# Tuning a minibinder against MTH_609

The target is the UPF0179 protein MTH_609 from Methanothermobacter thermautotrophicus. The site combines an exposed strand, neighboring hydrophobic side chains and several acidic residues.

Target sequence: MITLIGEKLARKGSMFLFCGPAEKCRDCRFQPTCIAPLEEGRVYHINEVKDRYQRCPIHLGERVRVVDVEKANIEVLIDSKRAFEGSVISFEFPDCDVECSMRDLCFPEGVMEGDRCRIVKNLGKPGKQCPAGNELRRVLLRPLDKK

Starting binder, 94 residues: MEVRVRYPDAELLNFSFEEEGFEVNIYIEVEVRGIVYRFSMELRGGLFVIKVNYRGYTITYYIQVAEDPEDLLRAFLRFVDRWLRRRYRGFRLN

Every structure and binding verdict here comes from computation, not experiment. Each round mutates the template, the best design so far, and is compared with it.

## The acidic patch and its neighbors

Round 1. Binder I35 has no steady contact, G46 grazes target K8, and R87 salt-bridges target D104 and contacts F107. What do I35Y, G46W and R87N do?

Prediction: The combination is computed to be slightly unfavorable. W46 rests against target K8, Y35 brushes target E99, and N87 hydrogen-bonds to target R103. Losing the arginine's contacts may outweigh these gains.

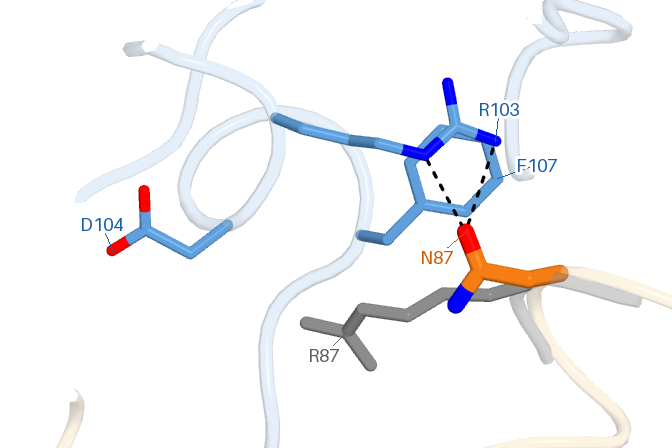
R87N beside target R103, D104 and F107, with the old side chain gray, the new orange and the target blue. Only one of the repeated predictions is pictured each time, with dashes for its possible hydrogen bonds; the text follows the consensus of the predictions, so the two can differ.

Round 2. Binder loop residue R55 lies against target E99. What follows from R55E?

Prediction: Predicted affinity falls. E55 puts a negative charge beside target E99, making repulsion the likely cause.

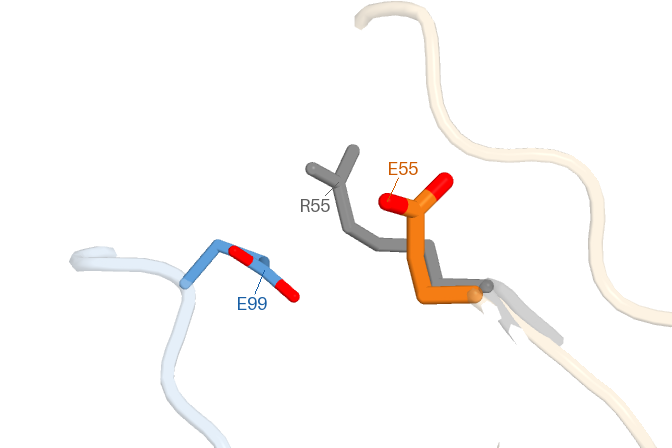
R55E beside target E99.

Round 3. Binder F22 lacks steady contacts, Y57 hydrogen-bonds to the backbone of target S101, and I63 sits against target L17 and C19. How do F22D, Y57R and I63A fare?

Prediction: This variant is predicted to bind far more tightly and becomes the template. R57 salt-bridges target D104, A63 only skims the target, and D22 makes no steady contact. Charge pairing and reduced crowding may both help, though neither is tested alone.

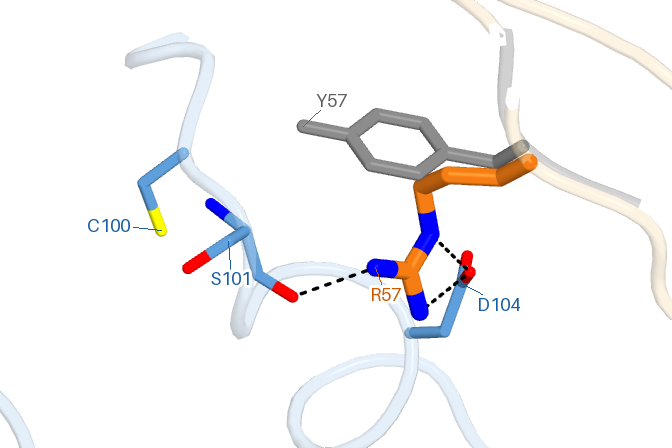
Y57R with target C100, S101 and D104.

Round 4. Binder R55 touches target E99, Y61 spans target L17 and E109, and A63 skims the target strand. What about R55F, Y61K and A63L?

Prediction: Predicted affinity falls sharply. F55 still meets target E99, K61 keeps only target E109, and L63 presses against target L17 and C19. Lost aromatic packing, bulk between the strands, or both could be responsible.

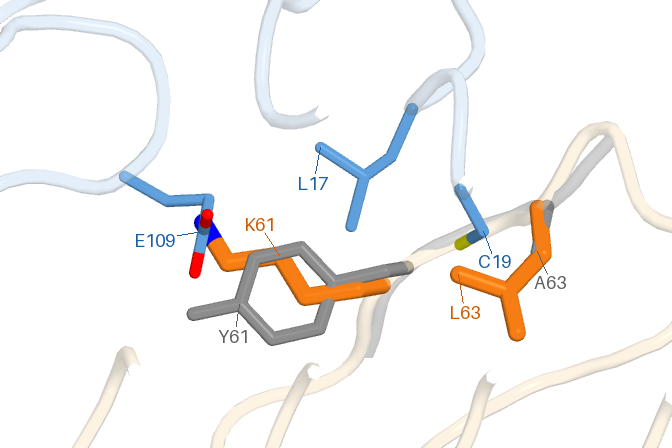
A63L and Y61K with target L17, C19 and E109.

## The paired strand and surrounding loops

Round 5. Binder Q64 pairs its backbone with target L17 and C19, nestles against I5, F16 and F18, and hydrogen-bonds to G6 and H59. What does Q64N do?

Prediction: The mutation is computed to be unfavorable. Backbone pairing survives, but contacts with target G6, F18 and H59 disappear. Asparagine, one carbon shorter, probably cannot fill this pocket.

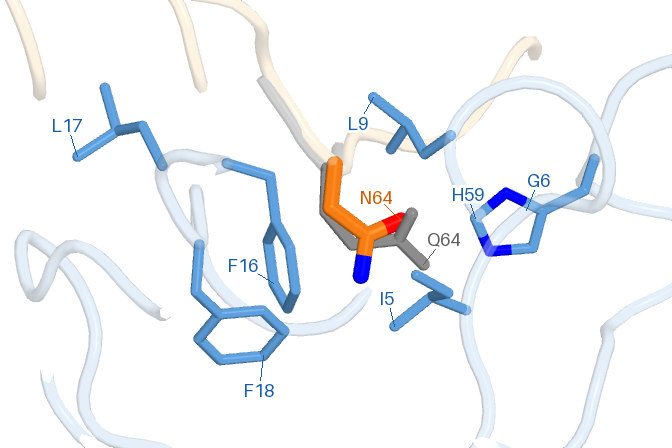
Q64N among target I5, G6, F16, F18 and H59.

Round 6. Binder loop residue A66 rests on target A22. How does A66L compare?

Prediction: The variant is predicted to bind more weakly. L66 reaches target P21, C25, I35 and H59, but binder E67 loses its backbone bond to target I58. The larger side chain may displace the loop.

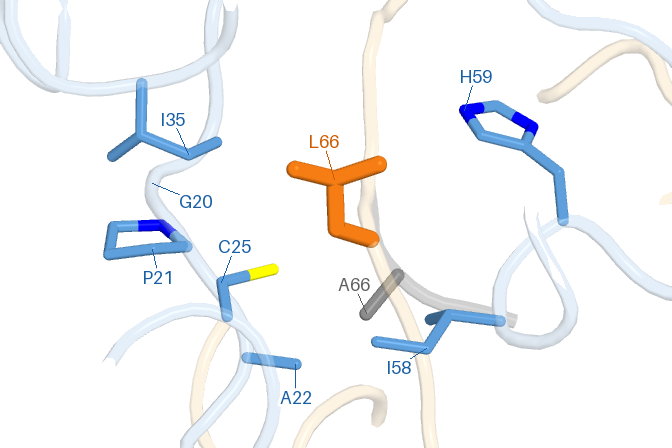
A66L near target P21, A22, C25, I35 and H59.

Round 7. Binder strand residue I59 leans on target D104. What happens with I59N?

Prediction: Predicted affinity rises slightly, and N59 joins the template. It hydrogen-bonds to target D104, and an amide plausibly suits that carboxylate a little better than isoleucine does.

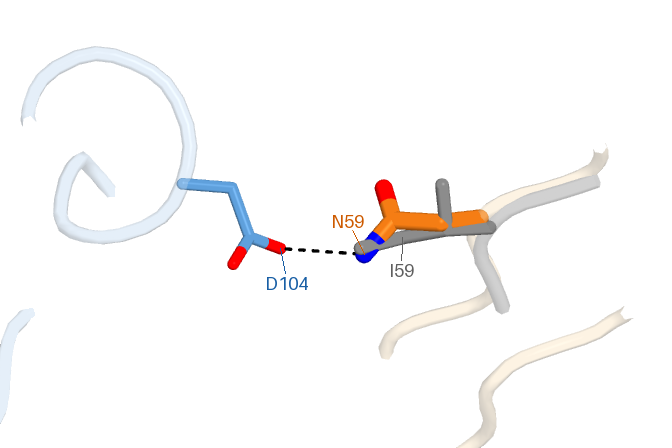
I59N beside target D104.

Round 8. Binder L43, on another strand, has no steady target contact. Does L43A matter?

Prediction: Predicted affinity is about the same, so the template stays. A43 also lacks a steady partner, suggesting this side chain contributes little.

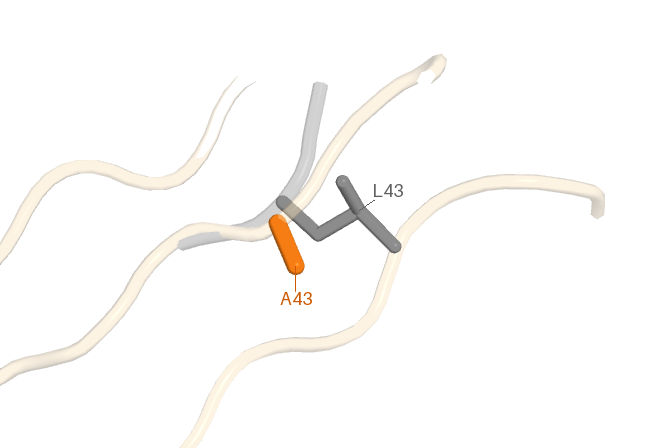
L43A, with no target residue close enough to draw.

Round 9. Binder G45 grazes target K8 and L60, N59 bonds to target D104, and A63 skims the target strand. What do G45D, N59L and A63V bring?

Prediction: The set is computed to be neutral and is not kept. D45 brushes target K8, L59 touches target D104, and V63 meets target L17 and C19. Added packing may offset the lost hydrogen bond.

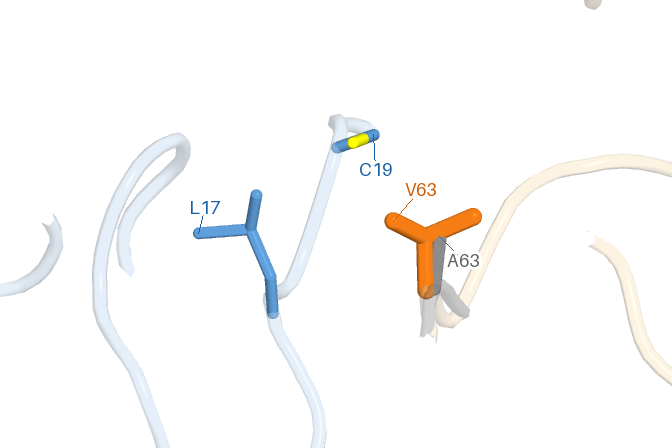
A63V with target L17 and C19.

Round 10. Binder R55 salt-bridges target E99, Q64 occupies its pocket, and helix residue D71 contacts target A22 and E23. How do R55N, Q64H and D71Q fare?

Prediction: Together they are computed to be unfavorable. N55 hydrogen-bonds to target E99, and Q71 to the backbone of target P21. H64 trades bonds to target G6 and H59 for one to L4. Its rigid ring may fit poorly, but Q71 could also contribute.

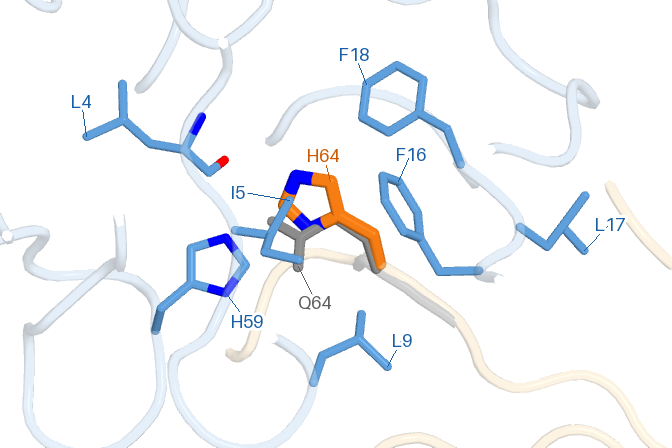
Q64H among target L4, I5, F16, F18 and H59.

Round 11. What does R55N do alone, replacing the binder's salt-bridging arginine at target E99?

Prediction: Predicted affinity holds steady, and R55 stays. The hydrogen bond from N55 to target E99 apparently suffices, which points to binder positions 64 or 71 for the previous round's loss.

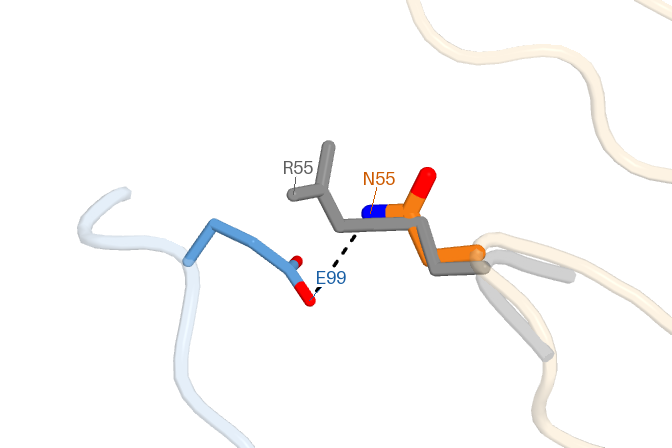
R55N beside target E99.

Round 12. Binder loop residue E67 lies against target I58, H59 and L60, hydrogen-bonding to the L60 backbone. What follows from E67G?

Prediction: The variant is predicted to bind more tightly and becomes the template. G67 forms a backbone bond with target I58, while binder A66 moves onto target I58 and H59. Glycine's flexibility probably lets the loops settle together.

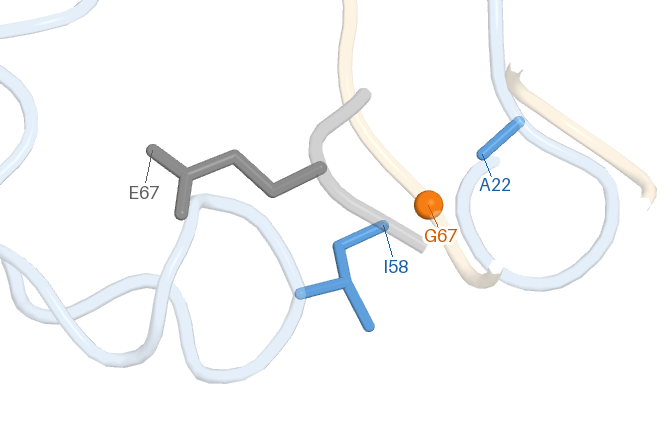
E67G near target A22 and I58, with the old binder overlaid on the new pose.

Round 13. Binder Q64 touches target I5, L9, F16 and F18 and bonds to the G6 backbone. How does Q64M compare?

Prediction: The swap is computed to be neutral, leaving Q64 in place. M64 gives up the bond to target G6 but reaches L38, so hydrophobic packing may compensate.

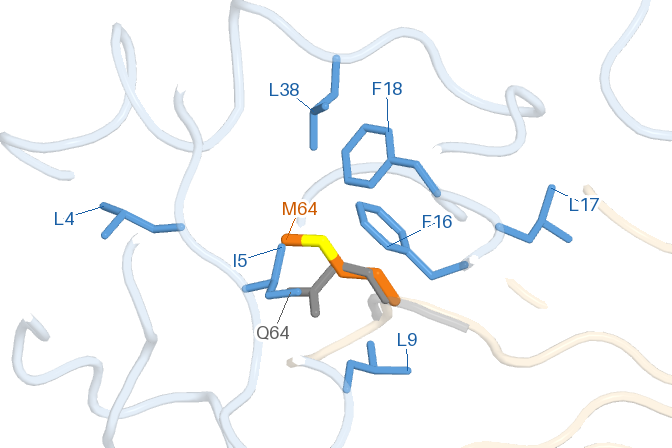
Q64M among target I5, L9, F16, F18 and L38.

## The charged rim, pocket and helix

Round 14. Binder N59 hydrogen-bonds to target D104. What does N59E do?

Prediction: Predicted affinity hardly moves, and N59 stays. E59 brings a like charge near target D104, and binder Y54 loses its hold there. The contacts do not explain this tolerance.

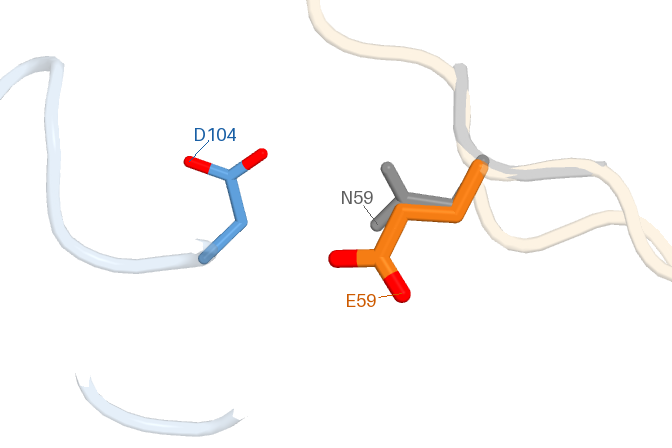
N59E beside target D104.

Round 15. Binder loop residue R33 salt-bridges target D97. What happens with R33Y?

Prediction: The variant is predicted to bind about as tightly and is not kept. Y33 finds no steady partner, suggesting the bridge adds little, as is common for exposed charge pairs.

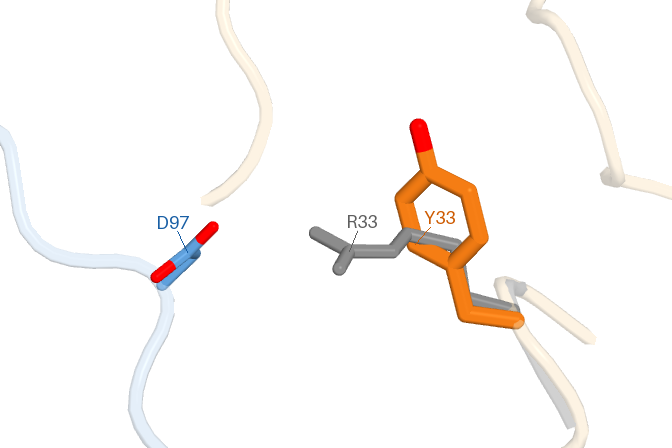
R33Y near target D97.

Round 16. Binder R55 touches target E99, Q64 fills its pocket, and A66 meets target I58 and H59. What about R55G, Q64E and A66N?

Prediction: Computed binding is essentially unchanged, as is the template. G55 loses contact, E64 reproduces glutamine's contacts, and N66 hydrogen-bonds to target H59. Glutamate's similar shape probably preserves the pocket fit.

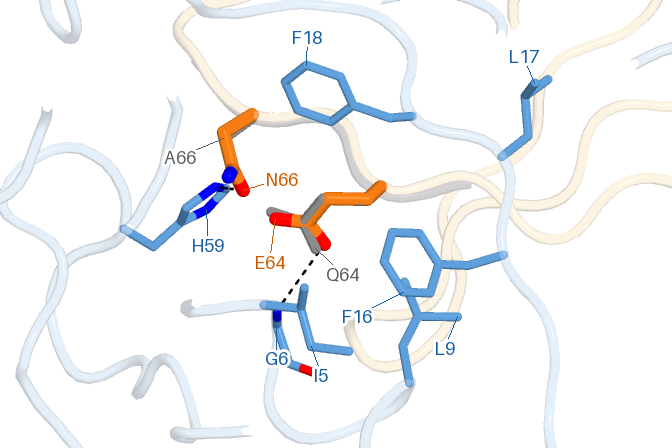
Q64E and A66N with target I5, G6, F16, F18 and H59.

Round 17. Binder R55 touches target E99, Y62 pairs with target L17, and helix residue R86 contacts target F93, F107, P108 and E109. How do R55H, Y62F and R86L fare?

Prediction: Predicted affinity stays level, and none is kept. L86 retains only target F93, while H55 and F62 preserve their positions' contacts. Position 62 pairs through its backbone, which likely makes the hydroxyl dispensable.

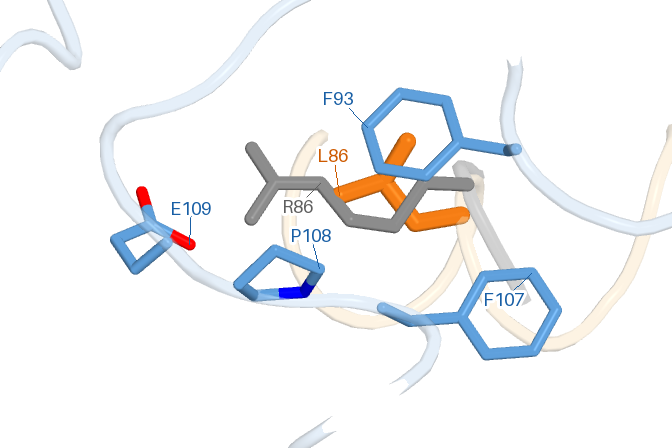
R86L with target F93, F107, P108 and E109.

Round 18. Binder Y61 spans target L17 and E109, A63 skims the target strand, and Q64 holds the pocket. What do Y61H, A63V and Q64L do?

Prediction: The trio is computed to be neutral, so the template stands. H61 keeps both partners, V63 meets target L17 and C19, and L64 retains the pocket's hydrophobic contacts. Conserved packing may be enough.

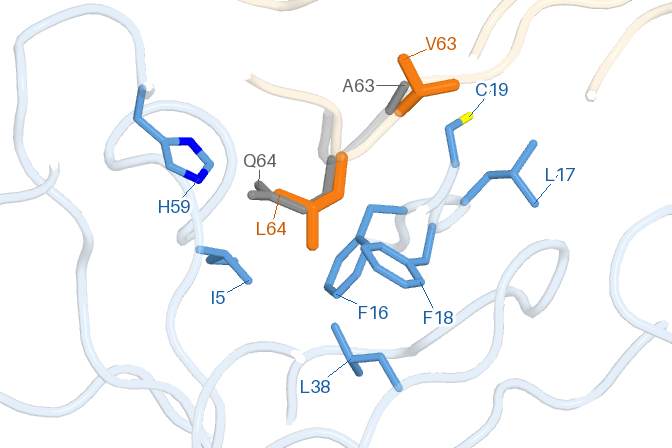
Q64L and A63V with target I5, F16, L17, F18 and C19.

Round 19. On the binder helix, R74 grazes target E23, A75 grazes target C19, and R87 engages target D104 and F107. What follows from R74Y, A75Q and R87S?

Prediction: Predicted affinity falls. Y74 has no steady contact, Q75 meets target C19, and S87 bonds to target R103 and touches F107 but loses D104. As in round 1, removing R87 is a plausible cause, though never isolated.

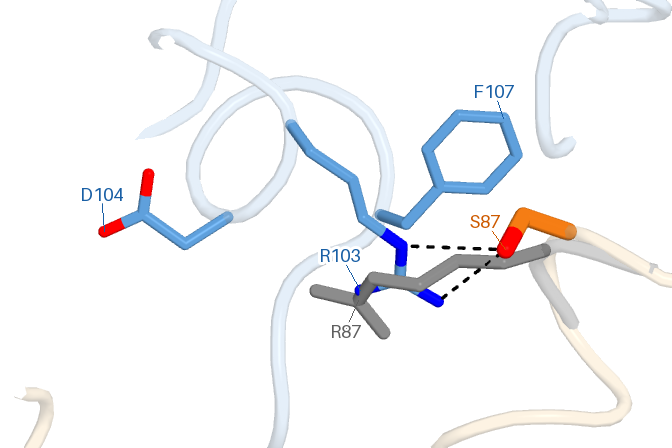
R87S with target R103, D104 and F107.

## The whole interface

The best design comes from round 12. It carries F22D, Y57R, I59N, I63A and E67G and is predicted to bind far more tightly than the start.

Final sequence: MEVRVRYPDAELLNFSFEEEGDEVNIYIEVEVRGIVYRFSMELRGGLFVIKVNYRGRTNTYYAQVAGDPEDLLRAFLRFVDRWLRRRYRGFRLN

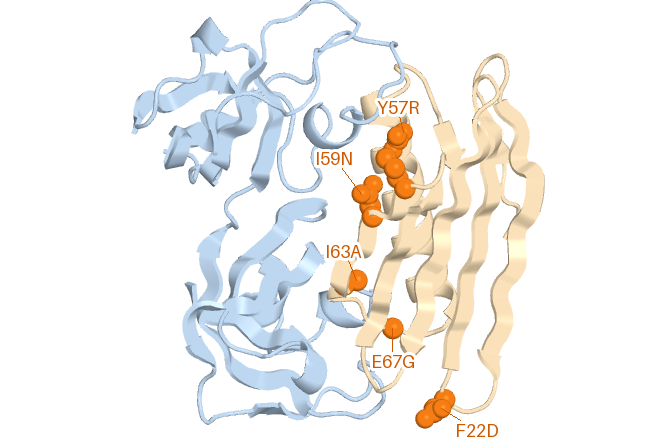
The final complex, with the target pale blue, the binder pale orange and mutated side chains as orange spheres.

The predictions favor a binder whose positions 62 and 64 pair by backbone with target L17 and C19. Position 64 needs to fill the adjoining pocket: glutamine and methionine serve, as do glutamate and leucine in combinations, whereas asparagine and possibly histidine are disfavored. Combined mutations suggest a ring at 61 and a small residue, alanine or valine, at 63. The following loop does best with glycine at 67 and without leucine at 66.

Facing target E99 and D104, the favored designs carry arginines at binder positions 57 and 87, with a slight preference for asparagine over isoleucine at 59. Some charges, such as binder R33 and R55, appear replaceable, but the predictions argue against glutamate at 55, directly beside target E99.